Designing an antibody against a heavy-metal-associated domain

The target is a heavy-metal-associated domain-containing protein from Bacillales, possibly just one domain of it. The site spans a lysine-rich helix, the loop after it and part of a second helix. Every structure and binding effect here is a computer prediction, with nothing measured.

Target sequence: MHTERISVTGMKDENDAKKVSKTLHNVWGIQQAEVSLQKGEALVSYDEKAASLVDFQQAIRDLGYEVAFAHDPFHADMK

Starting antibody Fv: VH: QVQLQQPGAELVKPGASVKLSCKASGYTFTDYDINWVKQRPGQGLEWIGNIYTSDGNTNYNERFKSKATLTVDTSSSTAYMQLSSLTSDDSAVYYCAREDQFSGIIDYWGQGTLVTVSA VL: EIVMTQAAPSVPVTPGESVSISCRSSKSSTSPYMISNLYWFLQRPGQSPQLLIYRVSNRHSGVPDRFSGSGSGTAFTLRISRVEAEDVGVYYCLQDFLEVATFGAGTKLELK

Folding the sequences together gives this model.
Amino acid sequence: MHTERISVTGMKDENDAKKVSKTLHNVWGIQQAEVSLQKGEALVSYDEKAASLVDFQQAIRDLGYEVAFAHDPFHADMK
Amino acid sequence: QVQLQQPGAELVKPGASVKLSCKASGYTFTDYDINWVKQRPGQGLEWIGNIYTSDGNTNYNERFKSKATLTVDTSSSTAYMQLSSLTSDDSAVYYCAREDQFSGIIDYWGQGTLVTVSA
Amino acid sequence: EIVMTQAAPSVPVTPGESVSISCRSSKSSTSPYMISNLYWFLQRPGQSPQLLIYRVSNRHSGVPDRFSGSGSGTAFTLRISRVEAEDVGVYYCLQDFLEVATFGAGTKLELK
């Protein structure tokens, strides 16, 4: 079981967070998803034998949001 | 107890419009979204669309975009569907069903409104 | 838009027997992920639909454990062990993809 943080760009209000949350819950292998509008991020807990992080990232992109590059070691503190 | 209350029947004339109601009780209305479903006599279920109760955003089945208009009134915990330009093909039972806004689970249904379009 | 196929329009059964009802989802070749938001609903004669199974295999509260769901990818099965007379009705699958939901055509469970 893996828990990963995904940075999500383009969520403007709680309805956007709801759409992302619902979409993540629809991906095979998901166990739990929590979406924070304030942080611009989603936390996913999933069965790593059934899914990988790319699956959840692509589901967010397919909904029309972007997965931002948030954990680049060279840019981690540039915000 | 979660309830979605719908009128039992509506008799309408061809070419008219009708506005169907779905009154929620037993839960916080804006924590759940509302789906609408059509069932013609003796036939299966067709998804019409849903509406986000927090702000009124909608998603429609393409086949129903010109037929149905979904709205909500949060002060009365009521969702509405207006059907326009009614024909005999619109004669059906119309259900509302609630959907958890975060997980997407559709768990409770109204009893349905029978719409009869008759000259 | 996806298409949900329930190939059997009806299934006759004797009370006490077990039965399986199948549902198949159409599939896009472009997505790297599979969708688990697959429902089963029962509509008994004269009643509104009721939720039996969500997310392929999770029983809704109050649903007897003789109902079970399984499947993966695009093929899904509802199993009913030791069928009872109250199980008569039409069983619908539903799948939701990118904010659009689609029902299967339904499978009627009938007593012999």
């Amino acid at each position: 079981m893996h828990t990963e943080r995904i940075s999500v760009t383009g969520m403007k209000d709680e309805n956007d967070a709801k759409k992302v949350s619902k979409t993540l819950h629809n991906v095979w292998g998901i166990q739990q998803a929590e979406v924070s509008l304030q942080k611009g991020e989603a936390l996913v807990s999933y069965d790593e034998k059934a899914a990988s992080l790319v699956d959840f990232q692509q589901a967010i992109r397919d909904l029309g949001y972007e997965v931002a590059f948030a954990h680049d070691p060279f840019h981690a503190d540039m915000k | 107890q979660v309830q979605l209350q719908q009128p039992g029947a509506e008799l309408v004339k061809p070419g008219a419009s009708v506005k169907l109601s779905c009154k929620a009780s037993g839960y916080t209305f804006t924590d759940y979204d509302i789906n609408w479903v059509k069932q013609r006599p003796g036939q299966g279920l067709e998804w019409i669309g849903n509406i986000y109760t927090s702000d009124g955003n909608t998603n429609y089945n393409e086949r129903f975009k010109s037929k149905a208009t979904l709205t909500v009134d949060t002060s009365s915990s009521t969702a509405y569907m207006q059907l326009s330009s009614l024909t005999s093909d619109d004669s059906a039972v119309y259900y509302c069903a609630r959907e958890d806004q975060f997980s997407g689970i559709i768990d409770y249904w109204g009893q349905g409104t029978l719409v009869t379009v008759s000259a | 838009e996806i298409v949900m196929t329930q190939a059997a329009p009806s299934v006759p059964v004797t009370p006490g027997e077990s039965v399986s009802i199948s549902c198949r989802s159409s599939k896009s070749s472009t997505s790297p992920y599979m969708i688990s938001n697959l429902y089963w609903f029962l509509q008994r004669p004269g009643q509104s639909p009721q939720l039996l199974i969500y997310r392929v295999s999770n029983r809704h509260s109050g649903v007897p454990d003789r109902f079970s769901g399984s499947g993966s990818g695009t093929a899904f099965t509802l199993r009913i062990s030791r069928v009872e007379a109250e199980d008569v009705g039409v069983y619908y699958c539903l799948q939701d993809f990118l904010e659009v939901a689609t029902f299967g055509a339904g499978t009627k469970l009938e007593l012999k």

Heavy- and light-chain residues carry H: and L:, numbered sequentially along each chain, and target residues have no prefix. At the start, the heavy chain faces N15, K18 and K22, while the light chain covers H25 to W28 and the helix bearing D62. Each variant is compared with the current lead, the best design so far.

What do H:Q101Y and L:R55Y do together? H:Q101 rests against K18, and L:R55 lies on H25, hydrogen bonding to its backbone. The variant ranks about the same. H:Y101 keeps the K18 contact and L:Y55 only grazes H25 and N26, a loss that a new salt bridge from L:D96 to K22 may offset.

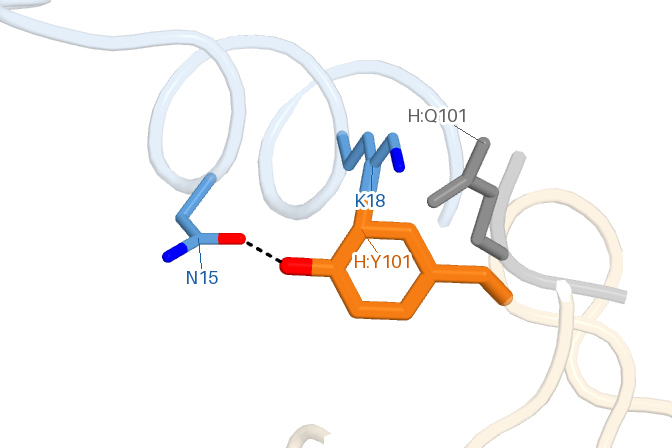
H:Q101Y near N15 and K18, with the old side chain gray, the new one orange and target residues blue. These views use one predicted model apiece and draw its polar contacts as dashes; the text goes by what most predictions agree on, which may be fewer bonds.

How does L:S36R fare? The serine touches W28 and hydrogen bonds to the N26 backbone. This variant ranks better and becomes the current lead. Arginine keeps the backbone pairing with N26, bonds to the H25 backbone and lies along N26, W28 and I30. Its longer reach over this loop probably helps.

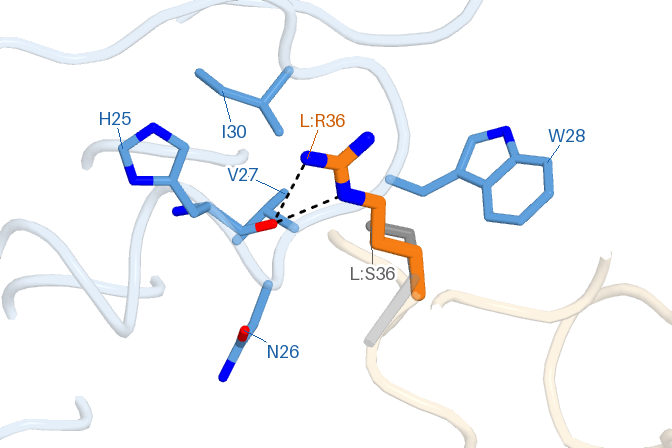
L:S36R beside H25, N26, W28 and I30.

What about H:Q101S, which shortens the glutamine lying against K18? The ranking is essentially unchanged, so the mutation is dropped. Serine still touches K18, suggesting that the extra length adds little in this design.

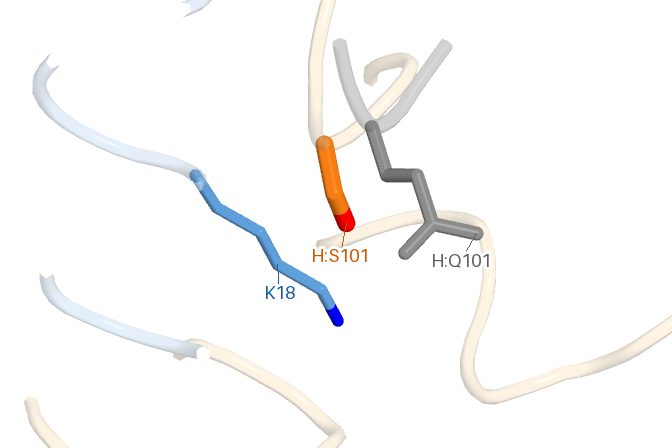
H:Q101S beside K18.

What happens with H:F102W plus L:L98V? In the current lead, the phenylalanine in CDR-H3 only brushes H25, and the leucine in CDR-L3 contacts D62 and L63. The pair ranks far better, and both are carried forward. H:W102 lies against A17, K18 and S21 and makes backbone hydrogen bonds along that helix, while L:V98 nestles among K19, K22, T23 and L63. The H:D33 salt bridge shifts from K18 to K22. A closer fit to the helix is the likely gain, though this variant cannot divide the credit.

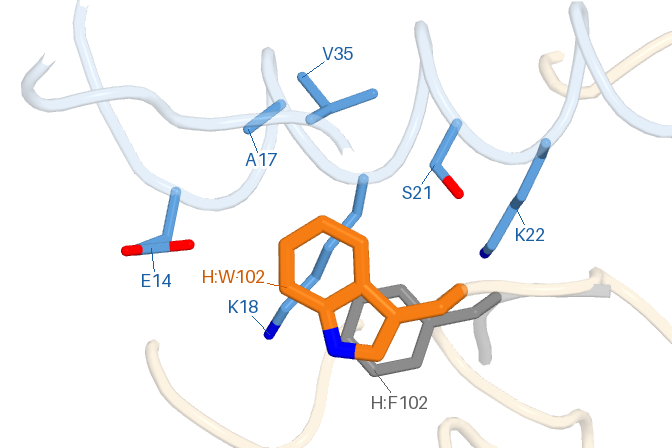
H:F102W beside A17, K18, S21 and K22.

What comes of H:N57T, where a CDR-H2 asparagine rests on N15? It ranks worse. Threonine gains a hydrogen bond to N15, while L:D96 loses a backbone hydrogen bond with N26. The contacts offer no clear explanation.

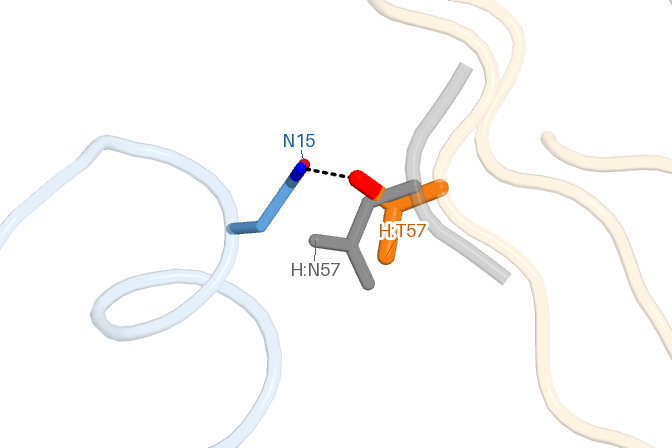
H:N57T beside N15.

How does H:Y52D compare, replacing a ring that lies on N15 and K19? The result is a far worse ranking. Aspartate hardly reaches N15, and the bridge from H:D33 to K22 disappears. An acid might seem suited to nearby lysines, but the ring's broad surface apparently matters more.

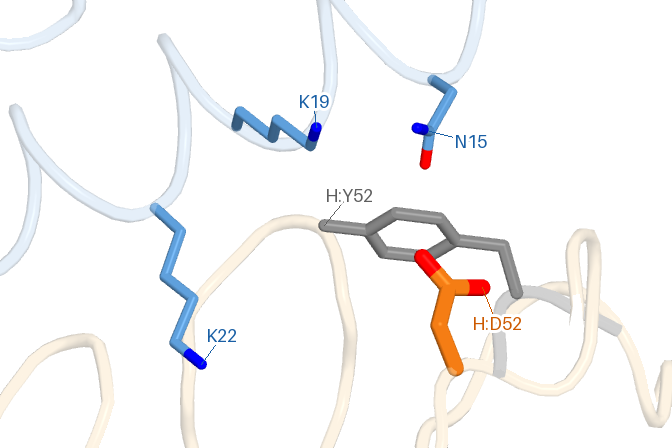
H:Y52D near N15, K19 and K22.

What does H:G104L do at a CDR-H3 glycine that just skims K22? The variant ranks far worse. Leucine contacts K22 and H25, but H:D33 swings back to K18 and H:S54 loses its hydrogen bond to that lysine. The added bulk probably disturbs the arrangement around K22.

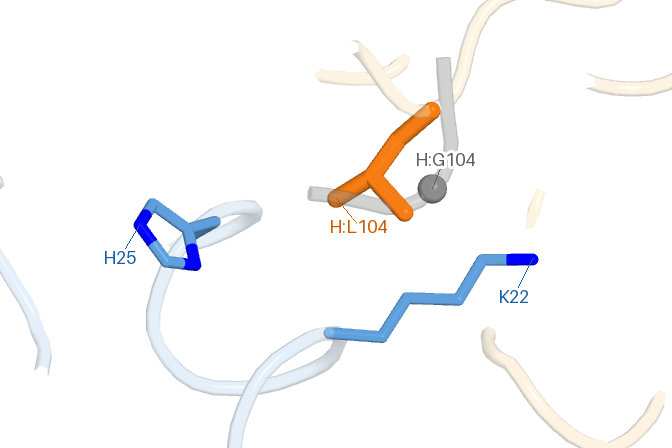
H:G104L beside K22 and H25.

And H:Q101W, now that the glutamine both touches and hydrogen bonds to K18? This ranks far worse than the current lead. The new ring lies on K18 and S21, while H:W102 loses A17 and K18. The adjacent tryptophans seem to compete for one patch.

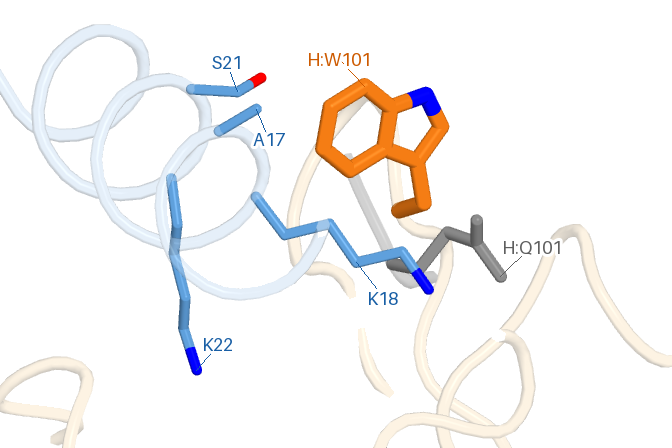
H:Q101W near A17, K18 and S21.

What if H:G104E puts an acid at the glycine skimming K22? The design ranks far worse. Glutamate touches K22 without forming a salt bridge, and H:D33 again moves to K18. Given the leucine result, this position likely needs glycine's small size or backbone freedom.

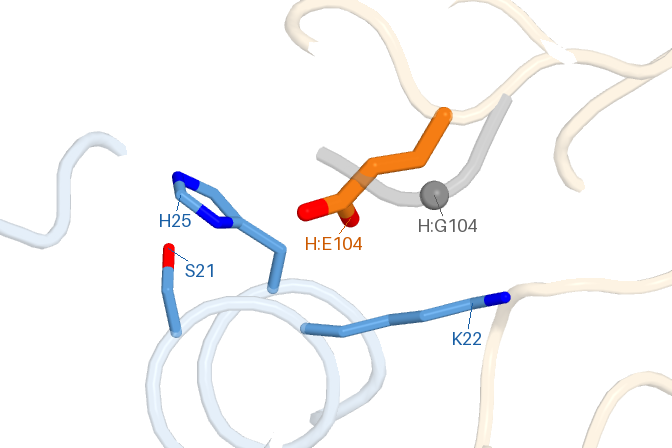
H:G104E near S21, K22 and H25.

How do L:R55S and L:V98K fare together? The arginine holds H25, and the valine sits among K19, K22, T23 and L63. Together they rank far worse. Serine scarcely meets H25, and lysine leaves the valine's niche for D62, bonding to its backbone. Either loss could be responsible.

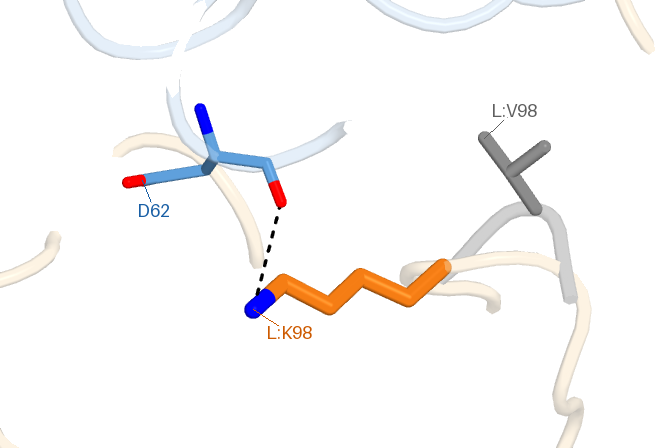
L:V98K near D62, with the old binder laid onto the new pose.

What does H:Q101S do in the current lead, where the glutamine hydrogen bonds to K18 and neighbors H:W102? This time it ranks better and is kept. Serine gives up that bond but still touches K18, while H:W102 extends to E14 and H:Y52 hydrogen bonds to K22. A small residue probably lets the tryptophan settle, which would explain why the same mutation made no difference beside phenylalanine.

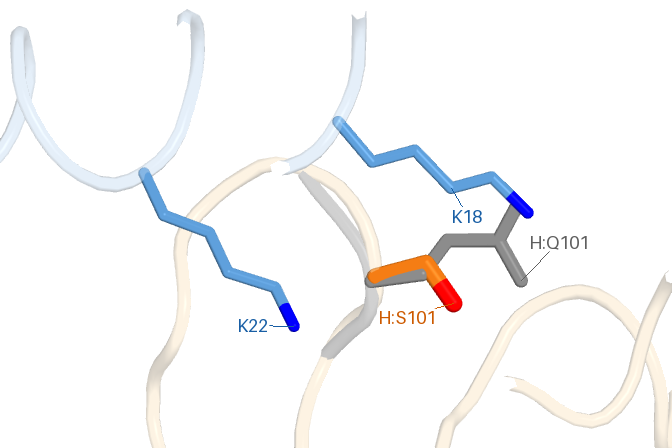
H:Q101S near K18 and K22.

What follows from L:R36M? The arginine bonds to the H25 backbone and lies along N26, V27 and W28. The ranking holds about level, and arginine stays. Methionine loses the H25 bond but keeps the packing and the backbone pairing with N26, so a long, flexible side chain seems more important than charge.

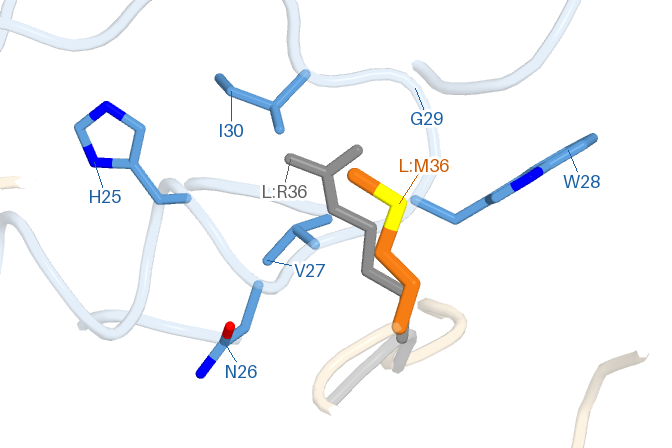
L:R36M along H25, N26, V27 and W28.

What about L:V98L, restoring leucine where valine contacts K19, K22, T23 and L63? It ranks worse. Leucine touches only D62, and L:S31 loses its hydrogen bond to that residue. This isolates a benefit from valine, whose compact shape likely fits better between the helices.

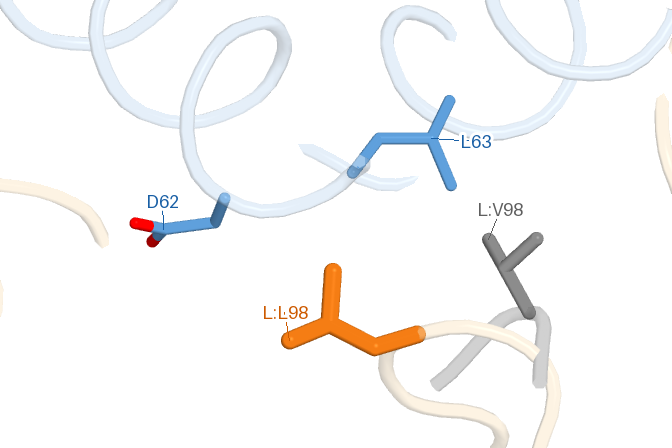
L:V98L near D62 and L63, with the old binder laid onto the new pose.

How does L:R36W perform in place of the arginine stretched along H25 to W28? A worse ranking follows. Tryptophan makes no lasting contact with the target, and even the backbone pairing with N26 goes. A rigid ring apparently cannot follow the loop as arginine and methionine do.

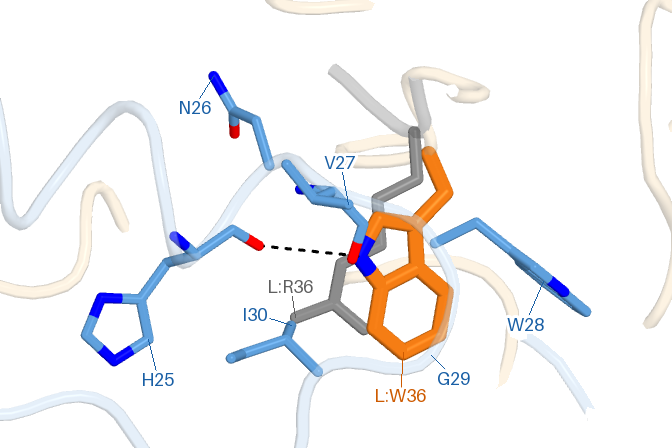
L:R36W near H25, N26, V27 and W28.

What is the effect of H:S54P, at a serine that hydrogen bonds to K18? The variant ranks far worse. Proline hardly meets K18, and although H:Y52 bonds to that lysine instead, it loses its K19 contact and its bond to K22. H:D33 also releases K22. Both the missing hydroxyl and a stiffer CDR-H2 could contribute.

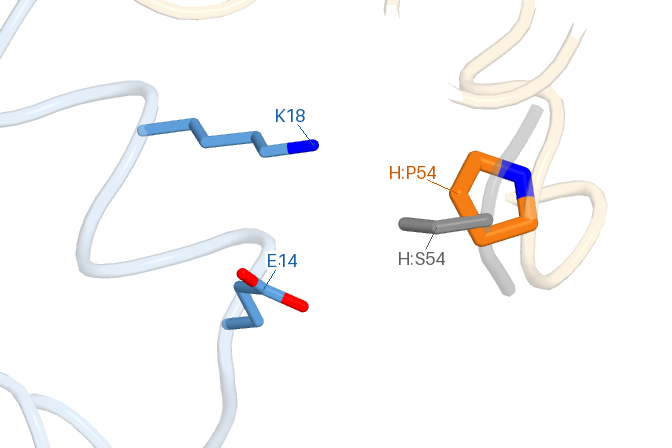
H:S54P near E14 and K18.

What do H:S101I and L:R36S do as a pair? The serine touches K18, and the arginine covers H25 to W28. The combination ranks far worse. Isoleucine still touches K18, but H:D33 and H:Y52 lose their bonds to K22. L:S36 keeps its N26 bonds and W28 contact while giving up H25 and V27. Crowding in CDR-H3 and reduced loop coverage are both plausible causes.

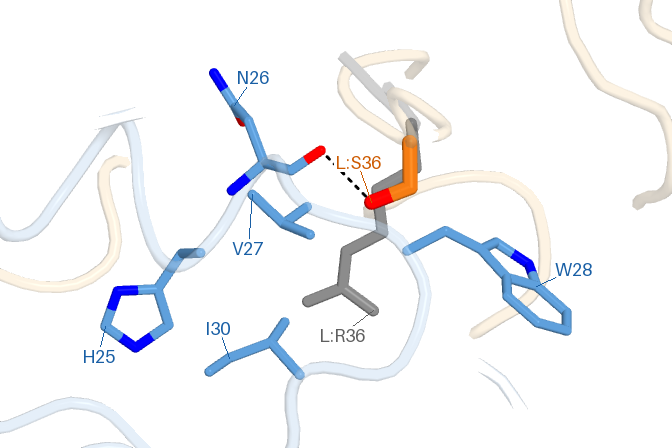
L:R36S along H25, N26, V27 and W28.

What does H:D55L change, where an aspartate sits close to the like-charged D13? It ranks no better or worse and is not kept. Leucine removes the charge pairing and rests on D13, so any repulsion there probably costs little.

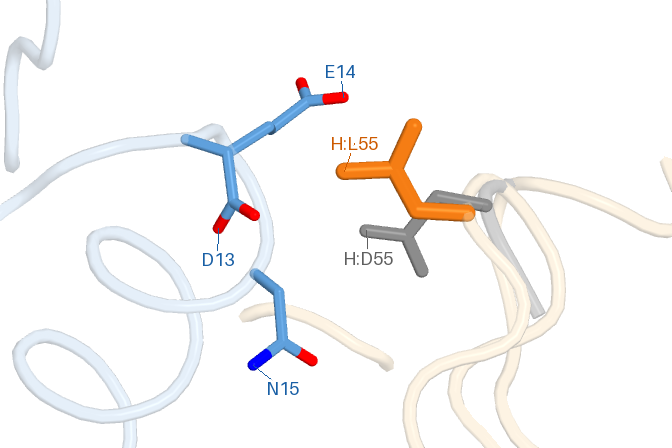
H:D55L near D13, E14 and N15.

The best design overall carries H:Q101S, H:F102W, L:S36R and L:L98V. It ranks far better than the start, and its interface is predicted with confidence.

Final sequence: VH: QVQLQQPGAELVKPGASVKLSCKASGYTFTDYDINWVKQRPGQGLEWIGNIYTSDGNTNYNERFKSKATLTVDTSSSTAYMQLSSLTSDDSAVYYCAREDSWSGIIDYWGQGTLVTVSA VL: EIVMTQAAPSVPVTPGESVSISCRSSKSSTSPYMIRNLYWFLQRPGQSPQLLIYRVSNRHSGVPDRFSGSGSGTAFTLRISRVEAEDVGVYYCLQDFVEVATFGAGTKLELK

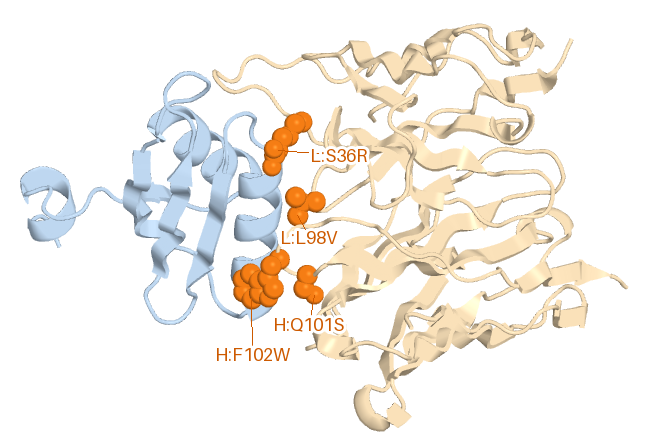
The final complex, with the target pale blue, the binder pale orange and side chains that differ from the start as orange spheres.

Against the lysine-rich helix, the predictions favor aromatic surface from H:Y52 and H:W102, with a small serine at H:101 and glycine at H:104. Polar partners complete this patch: H:S54 meets K18, H:N57 meets N15, and the acids H:D33 and H:E99 pair with K22. On the light chain, they favor compact valine at L:98 between the helices and a long, flexible arginine or methionine at L:36 along N26 to W28. L:Y33 covers the second helix around D62, though its importance is untested.

The predictions argue against bulk beside H:W102, leucine or glutamate at H:104, proline at H:54, threonine at H:57, a large ring at L:36 and longer side chains at L:98. Acids added at H:52 or H:104 also rank worse despite the nearby lysines, so shape appears to matter more here than extra opposite charge.